# Side-chain replacements in a minibinder against a pathogenicity island protein

The target was a pathogenicity island protein from Enterobacterales, or possibly one domain of it: MLSKLKKIPLLDNVRISTGDGCLLMEIEERAARGYLCTLSLVLAIFLDTLENFPLETVRYITNVLAGCQGTHDYALQLTQDGGWLCCYYGKNMAAEIMAVELEKHLALTRYLASVIACQVKTERGK

The starting design was a 64-residue, three-helix minibinder: SDEEKIEEAKKYHRKMKKLFAKYLNTGDKKYLEEIKKVYEEGKEVLKEVQPPLKFFIKFVEKNL

Computed backbone of the complex, before any changes:
């Protein structure tokens, strides 16, 4: 898995975390994490800091991800480090296919990050 | 096959995500209990692919 991810040009600095054994990397200057499971890799791409996820924002994103056919396999993860957009990839997935899916994952991440930024501006404009 | 297990896990994940959306929209904790039931039904497959319940548990632990 580690050697496969290192072949993907979109991913930088792929390494193993010493603390919890997850994968750490960047995708076009966004922080990203990998969680290895038996059959899959779960990739999480950073959206924004946790303070930018009030309940209304979490509700909106969750409804989008649950309701849209193109997004129904993505998940929002909230940690102390922030909000992350997650998707799972098959362990046997070819690196070329993984890169194509990762481009889509990154595009959705950027879209949601812009929506979050707009919502933060609206709250500040009250 | 591995592909079939991944697709089965995706079905459980979609179901739980829709239930979580209902919880967020209504505030009704019955939807959290339904999520737990779906997780128990699919946990063997979900553990091999993704731990969806861990997202909710980690959120609670990290924000309390």
């Amino acid at each position: 898995m580690l050697s496969k991810l290192k072949k993907i040009p979109l991913l930088d600095n792929v390494r193993i975390s010493t603390g919890d054994g997850c994968l750490l990397m960047e995708i076009e200057e966004r922080a990203a994490r990998g969680y290895l499971c038996t059959l899959s890799l779960v990739l999480a791409i950073f959206l924004d800091t946790l303070e930018n996820f009030p309940l209304e924002t979490v509700r909106y994103i969750t409804n989008v991800l649950a309701g849209c056919q193109g997004t129904h396999d993505y998940a929002l993860q909230l940690t102390q480090d922030g909000g992350w957009l997650c998707c799972y990839y098959g362990k046997n997935m070819a690196a070329e296919i993984m890169a194509v899916e990762l481009e889509k994952h990154l595009a959705l991440t950027r879209y949601l990050a812009s929506v979050i930024a707009c919502q933060v501006k609206t709250e500040r404009g009250k | 096959s591995d592909e079939e297990k991944i697709e089965e896990a995706k079905k459980y994940h979609r179901k739980m995500k829709k239930l979580f959306a209902k919880y967020l929209n209504t505030g009704d904790k019955k939807y959290l209990e339904e999520i737990k039931k779906v997780y128990e039904e699919g946990k063997e497959v979900l553990k091999e692919v993704q731990p969806p319940l861990k997202f909710f548990i980690k959120f609670v632990e990290k924000n309390l």

The target site combined a helical patch (Val58 to Ala66), strands bearing Tyr35, Val42, Ala75 and Tyr88, and loops carrying Leu39, His72 and Asp73. The binder's first helix stretched from target Leu39, past Asp73, to the helical patch. The end of its second helix paired with the target backbone at Thr38 and Leu39.

All structures and effects on binding described here are computed estimates, plausible but unmeasured. Each mutant was made from, and compared with, the best design so far, called the incumbent.

## H13F/R14A

H13F/R14A came out behind the starting design in the prediction. In the first helix, Arg14 had formed a salt bridge with target Asp73 and rested against His72, while binder His13 only grazed the site. The mutant could not be placed reliably. Losing the charge pair may have mattered, but neither replacement was made alone.

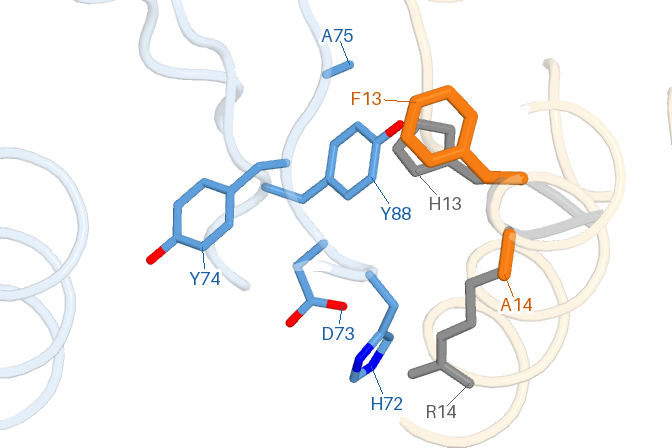
H13F/R14A beside target His72, Asp73 and Tyr88, with old side chains in gray, new ones in orange and target residues in blue. Dashes in these pictures mark polar contacts in a single prediction; only those that persist from model to model count as bonds in the text.

## K10F/K18L

K10F/K18L was predicted to bind more weakly. Binder Lys10 had lain against target Tyr88 and paired with Asp73, whereas binder Lys18 merely brushed target Ala66. Phenylalanine cannot form a salt bridge, which offers a possible explanation, although no dependable complex emerged for inspection.

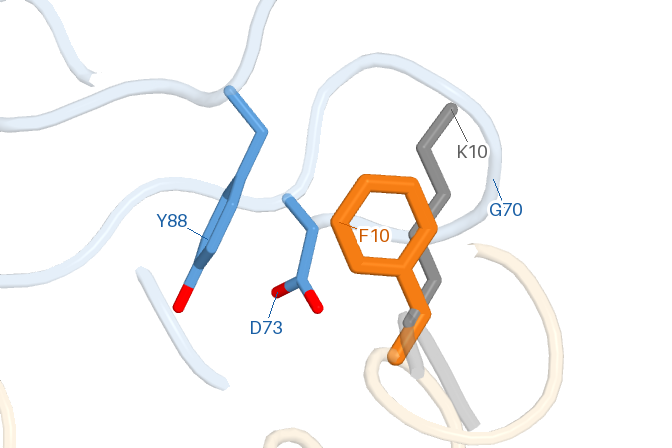
K10F with target Gly70, Asp73 and Tyr88.

## V38I/E48L

V38I/E48L came out ahead in the prediction and became the incumbent. Both positions lay in the second helix, and residue 38 made no lasting target contact in either form. Leu48 kept the glutamate's backbone hydrogen bonds and packing with target Thr38 and Leu39. A nonpolar side chain may suit Leu39 better, but the unchanged contacts did not explain the gain.

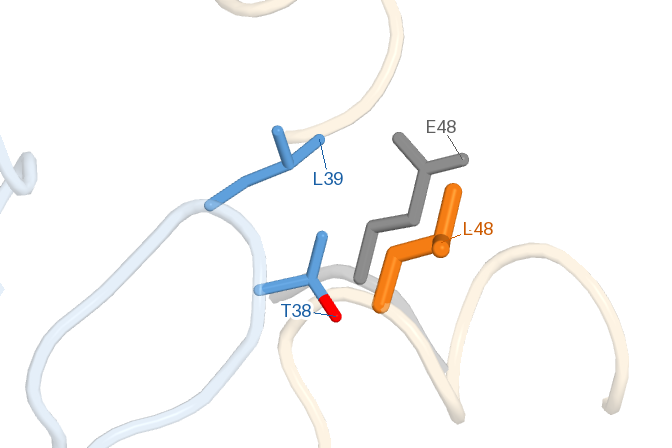
E48L with target Thr38 and Leu39.

## L24W/L48I

The L24W/L48I mutant fell far behind in the prediction. Leu24, late in the first helix, had nestled against target Val58, Arg59 and Thr62, and the mutant had no convincing binding mode. Tryptophan may have been too large there, or β-branched isoleucine may have disturbed the backbone pairing at binder position 48.

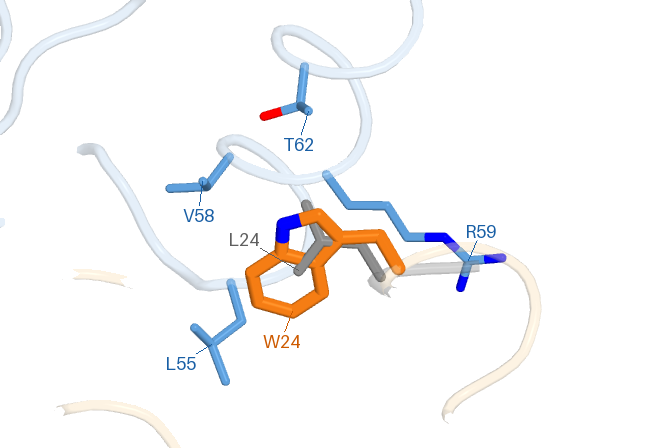
L24W with target Leu55, Val58, Arg59 and Thr62.

## D2Y/K10V

Weaker binding was predicted for D2Y/K10V. Binder Asp2 had touched target Leu39, and binder Lys10 had reached target Asp73 and Tyr88. The new contacts were uncertain, but valine is short, uncharged and a poorer helix former, so it may have been an inadequate substitute for lysine.

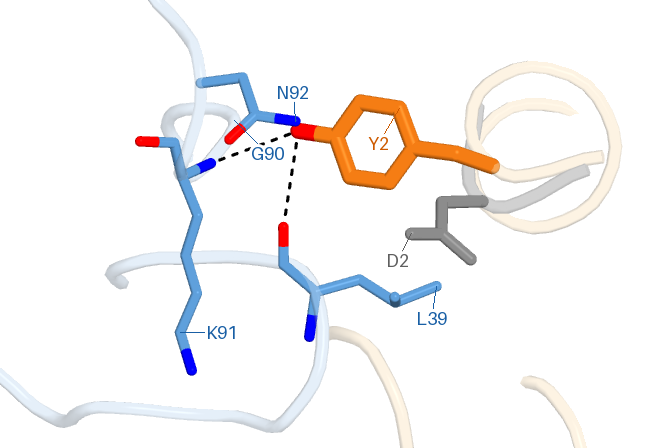
D2Y with target Leu39, Gly90, Lys91 and Asn92.

## K5G/V49F

K5G/V49F was predicted to bind far more weakly. Lys5 in the first helix and Val49 in the second had both leaned on target Leu39, and the mutant found no reliable position. Glycine removes a side chain and loosens helices, while phenylalanine demands extra room. Either could have spoiled this corner.

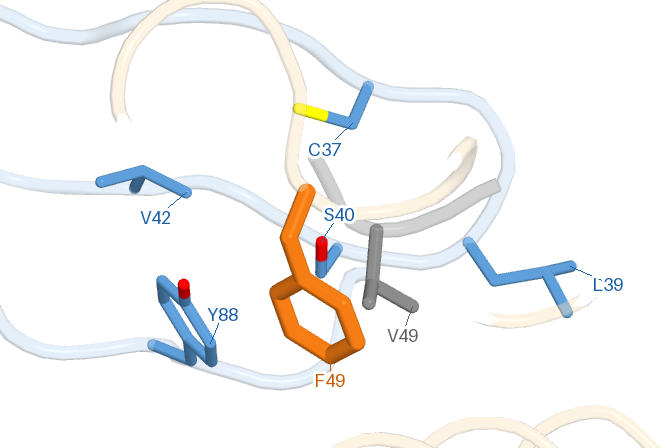
V49F with target Cys37, Leu39, Val42 and Tyr88.

## D2E/K17L

With D2E/K17L, the design was predicted to bind more tightly, and both replacements were carried forward. Binder Glu2 still touched target Leu39. Leu17, in the first helix, stayed against target Leu65 and Ala66 but gave up the lysine's hydrogen bonds to the target backbone. Binder His13 gained a bond to the backbone of target Tyr74. Leucine plausibly suited its nonpolar neighbors while histidine took over part of the polar role.

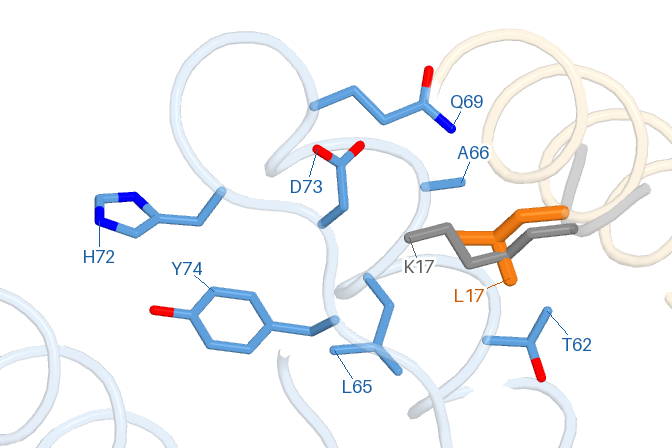
K17L with target Leu65, Ala66, His72 and Tyr74.

## L17T

The single replacement L17T came out behind in the prediction. Threonine met the same target residues, Leu65 and Ala66. Being smaller and more polar than leucine, it presumably covered them less effectively.

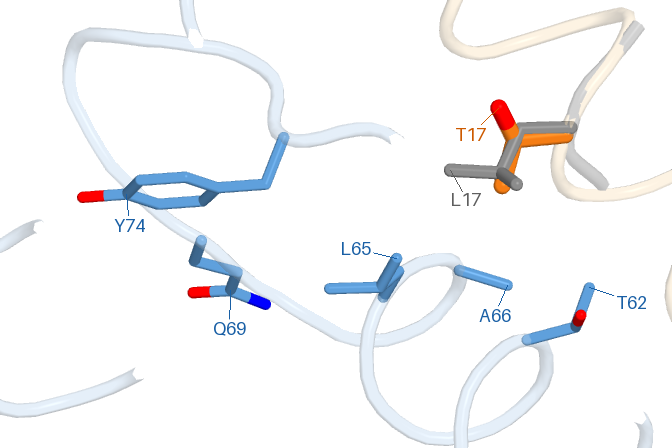
L17T with target Thr62, Leu65 and Ala66.

## E2N/N25L

E2N/N25L finished about level in the prediction, so the incumbent stayed. Binder Asn2 remained on target Leu39. At the other end of the first helix, Leu25 exchanged a hydrogen bond to target Asn63 for contact with target Arg59. Elsewhere, binder Phe20 gained target Thr62 while binder Val49 lost target Leu39, and such changes may have canceled out.

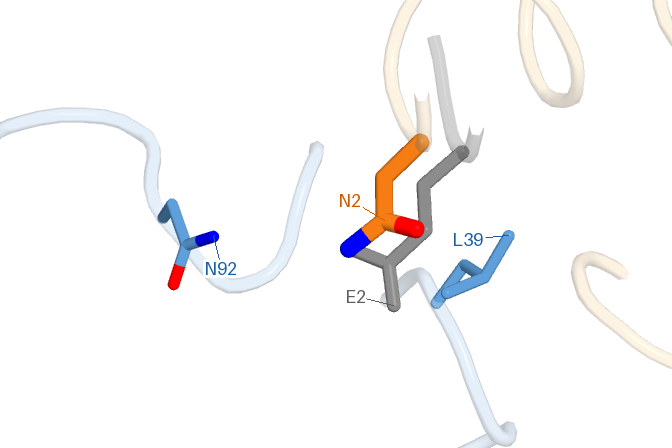
E2N with target Leu39 and Asn92.

## L17R/L48E

The prediction put L17R/L48E far behind. Binder Arg17 left target Leu65 and Ala66 for Ala75, and binder His13 lost its bond to the backbone of target Tyr74. Binder Glu48 retained the backbone pairing. The contact changes pointed toward position 17, although the return of glutamate could also have contributed.

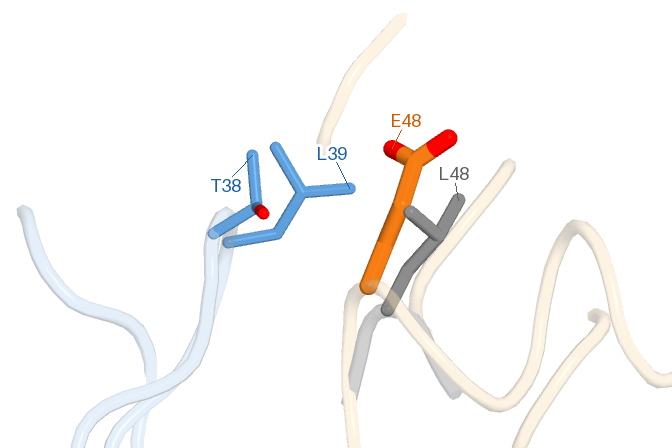
L48E with target Thr38 and Leu39.

## Q50Y

Q50Y was predicted to bind more tightly and became the incumbent. In the loop between the second and third helices, Gln50 had only skimmed the site. Tyrosine settled against target Val42, Ala75 and Tyr88. Because this replacement came alone, the gain belonged to it, probably because a broad ring covered these largely nonpolar strand residues better than a flexible amide.

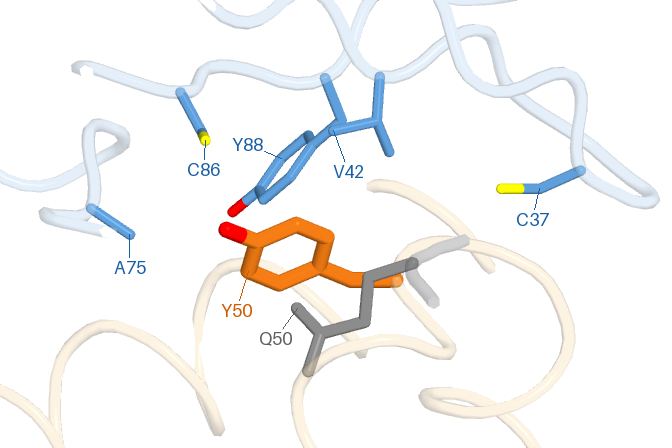
Q50Y with target Val42, Ala75, Cys86 and Tyr88.

## P51G

P51G came out far behind in the prediction. Pro51, at the start of the third helix, had rested on target Cys37, which glycine scarcely reached. Distant contacts shifted too, and binder His13 lost its bond to target Tyr74. Proline's rigid ring may therefore have both supplied packing and held the neighboring loop in shape.

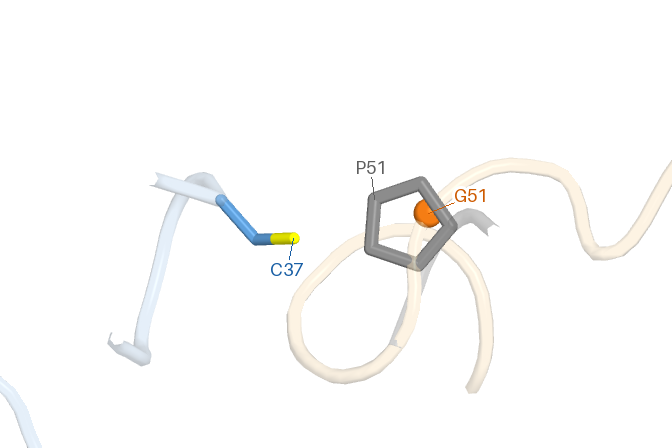
P51G with target Cys37.

## K18D/F59Y

Much weaker binding was predicted for K18D/F59Y. Binder Lys18 had hardly touched target Ala66, and Phe59 in the third helix had no persistent target contact in the incumbent. The mutant's placement was unresolved, and the old contacts did not explain the loss. An effect on the binder's own fold was one possibility.

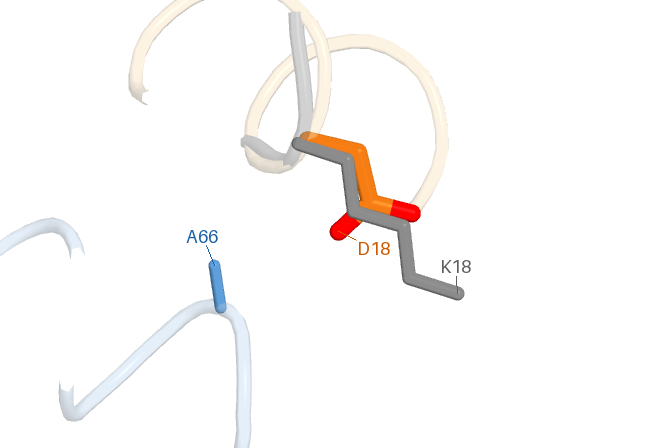
K18D with target Ala66.

## E2D/P52F

E2D/P52F came out ahead in the prediction and was adopted. The restored binder Asp2 kept target Leu39 but lost a hydrogen bond that glutamate had made to target Asn92. Early in the third helix, Pro52 had only brushed target Gln77, whereas phenylalanine lay against target Tyr35 and Val42. This added nonpolar contact was the likelier source of the gain, though it was not tested separately.

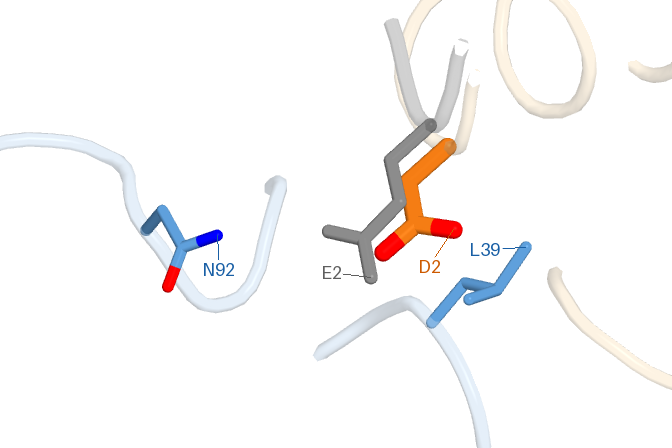
E2D with target Leu39 and Asn92.

## I6Y/L17E

I6Y/L17E was predicted to bind far more weakly. Binder Tyr6 gained contact with target Gly90 and a hydrogen bond to the backbone of target Tyr88. Binder Glu17, however, lost the leucine's packing with target Leu65, Ala66 and His72, and sat near the negative Asp73. Repulsion and lost packing probably outweighed any benefit from tyrosine.

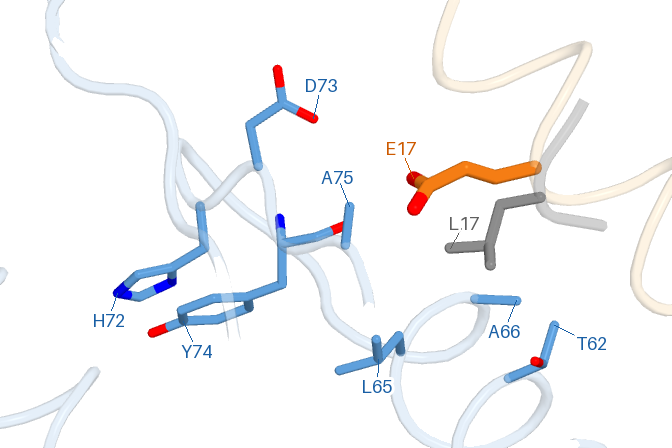
L17E with target Leu65, Ala66, His72 and Asp73.

## K18Y/P51L

The K18Y/P51L mutant landed far behind in the prediction. Binder Tyr18 found no stable partner, binder Leu51 made only marginal contact with target Cys37, and binder Tyr50 lost target Val42. Together with P51G, this suggested that position 51 needed proline's geometry more than nonpolar bulk.

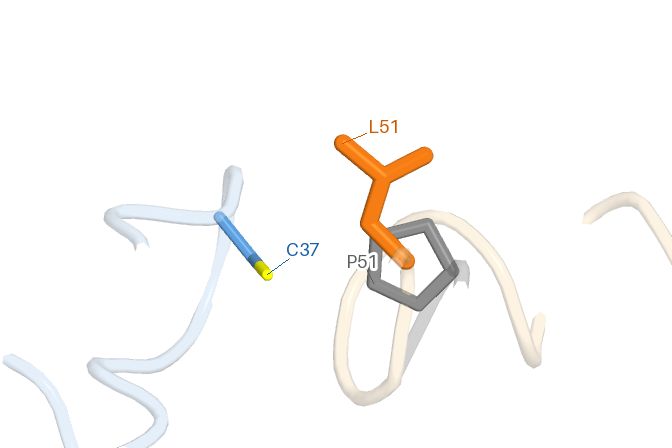
P51L with target Cys37.

## H13K/V49I

H13K/V49I came out behind in the prediction. Binder Lys13 kept the bond to the backbone of target Tyr74 and formed a salt bridge with Asp73, but lost histidine's packing and its hydrogen bond to target Tyr88. Binder Ile49 preserved valine's contacts and added packing with target Ser40, while binder Lys5 lost target Leu39. The new charge pair apparently did not offset the losses.

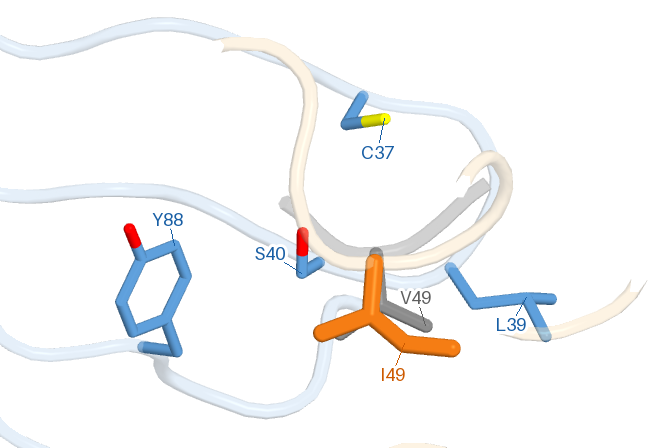
V49I with target Cys37, Leu39, Ser40 and Tyr88.

## H13R

H13R was predicted to bind about as tightly as the incumbent, which was retained. Arginine hydrogen-bonded to the backbone of target His72 and Tyr74 and touched Ala75, but gave up histidine's contacts with target Tyr88. The exchange seemed roughly even.

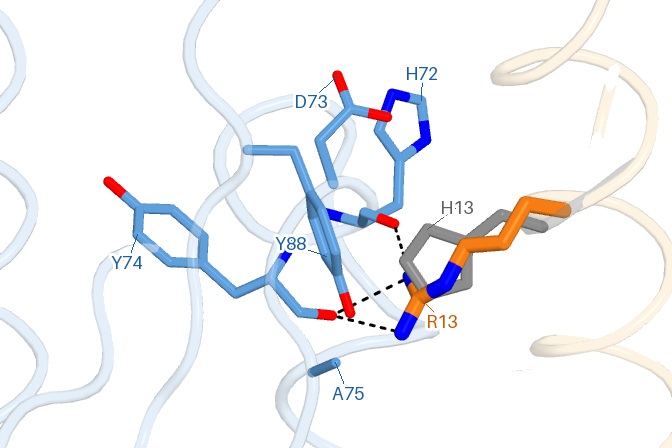
H13R with target His72, Asp73, Tyr74, Ala75 and Tyr88.

## K17L/V38I/E48L/Q50Y/P52F

The best design overall carried these five replacements and came out far ahead of the start in the prediction, with a confidently modelled interface.

Its sequence was: SDEEKIEEAKKYHRKMLKLFAKYLNTGDKKYLEEIKKIYEEGKEVLKLVYPFLKFFIKFVEKNL

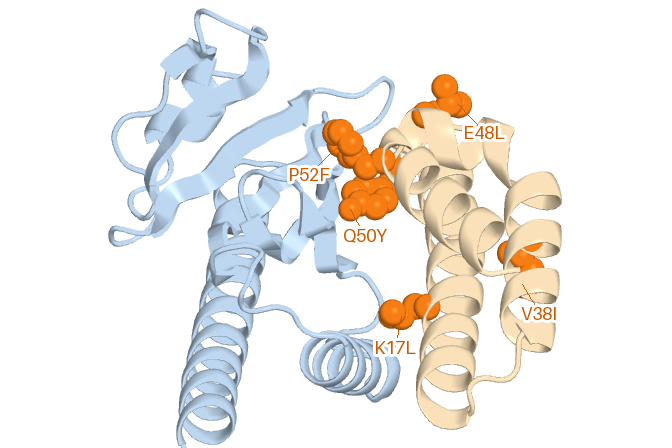
The final complex, with the target in pale blue, the binder in pale orange and side chains that differ from the start as orange spheres.

The predictions favored nonpolar side chains over two parts of this target. On the helical patch, binder Leu17 covered target Leu65 and Ala66, and binder Leu24 covered target Val58, Arg59 and Thr62. On the strands, aromatic rings at binder positions 50 and 52 together covered target Tyr35, Val42, Ala75 and Tyr88, with proline preferred between them. Single replacements gave the clearest support for binder Leu17, Tyr50 and Pro51.

Around target Asp73, the predictions favored polar and basic partners: binder Lys10, Arg14, and histidine or arginine at position 13, bonded to the backbone of target Tyr74. Binder Leu48 and Val49 provided packing and backbone hydrogen bonds along target Thr38 to Ser40, while binder position 2 accepted aspartate, glutamate or asparagine.

The predictions disfavored a small polar or charged residue at binder position 17 and the loss of Pro51. On the less certain evidence of paired replacements, they also argued against large rings at binder positions 24 and 49, glycine at 5, and removing the positive charge at 10, 14 or 18.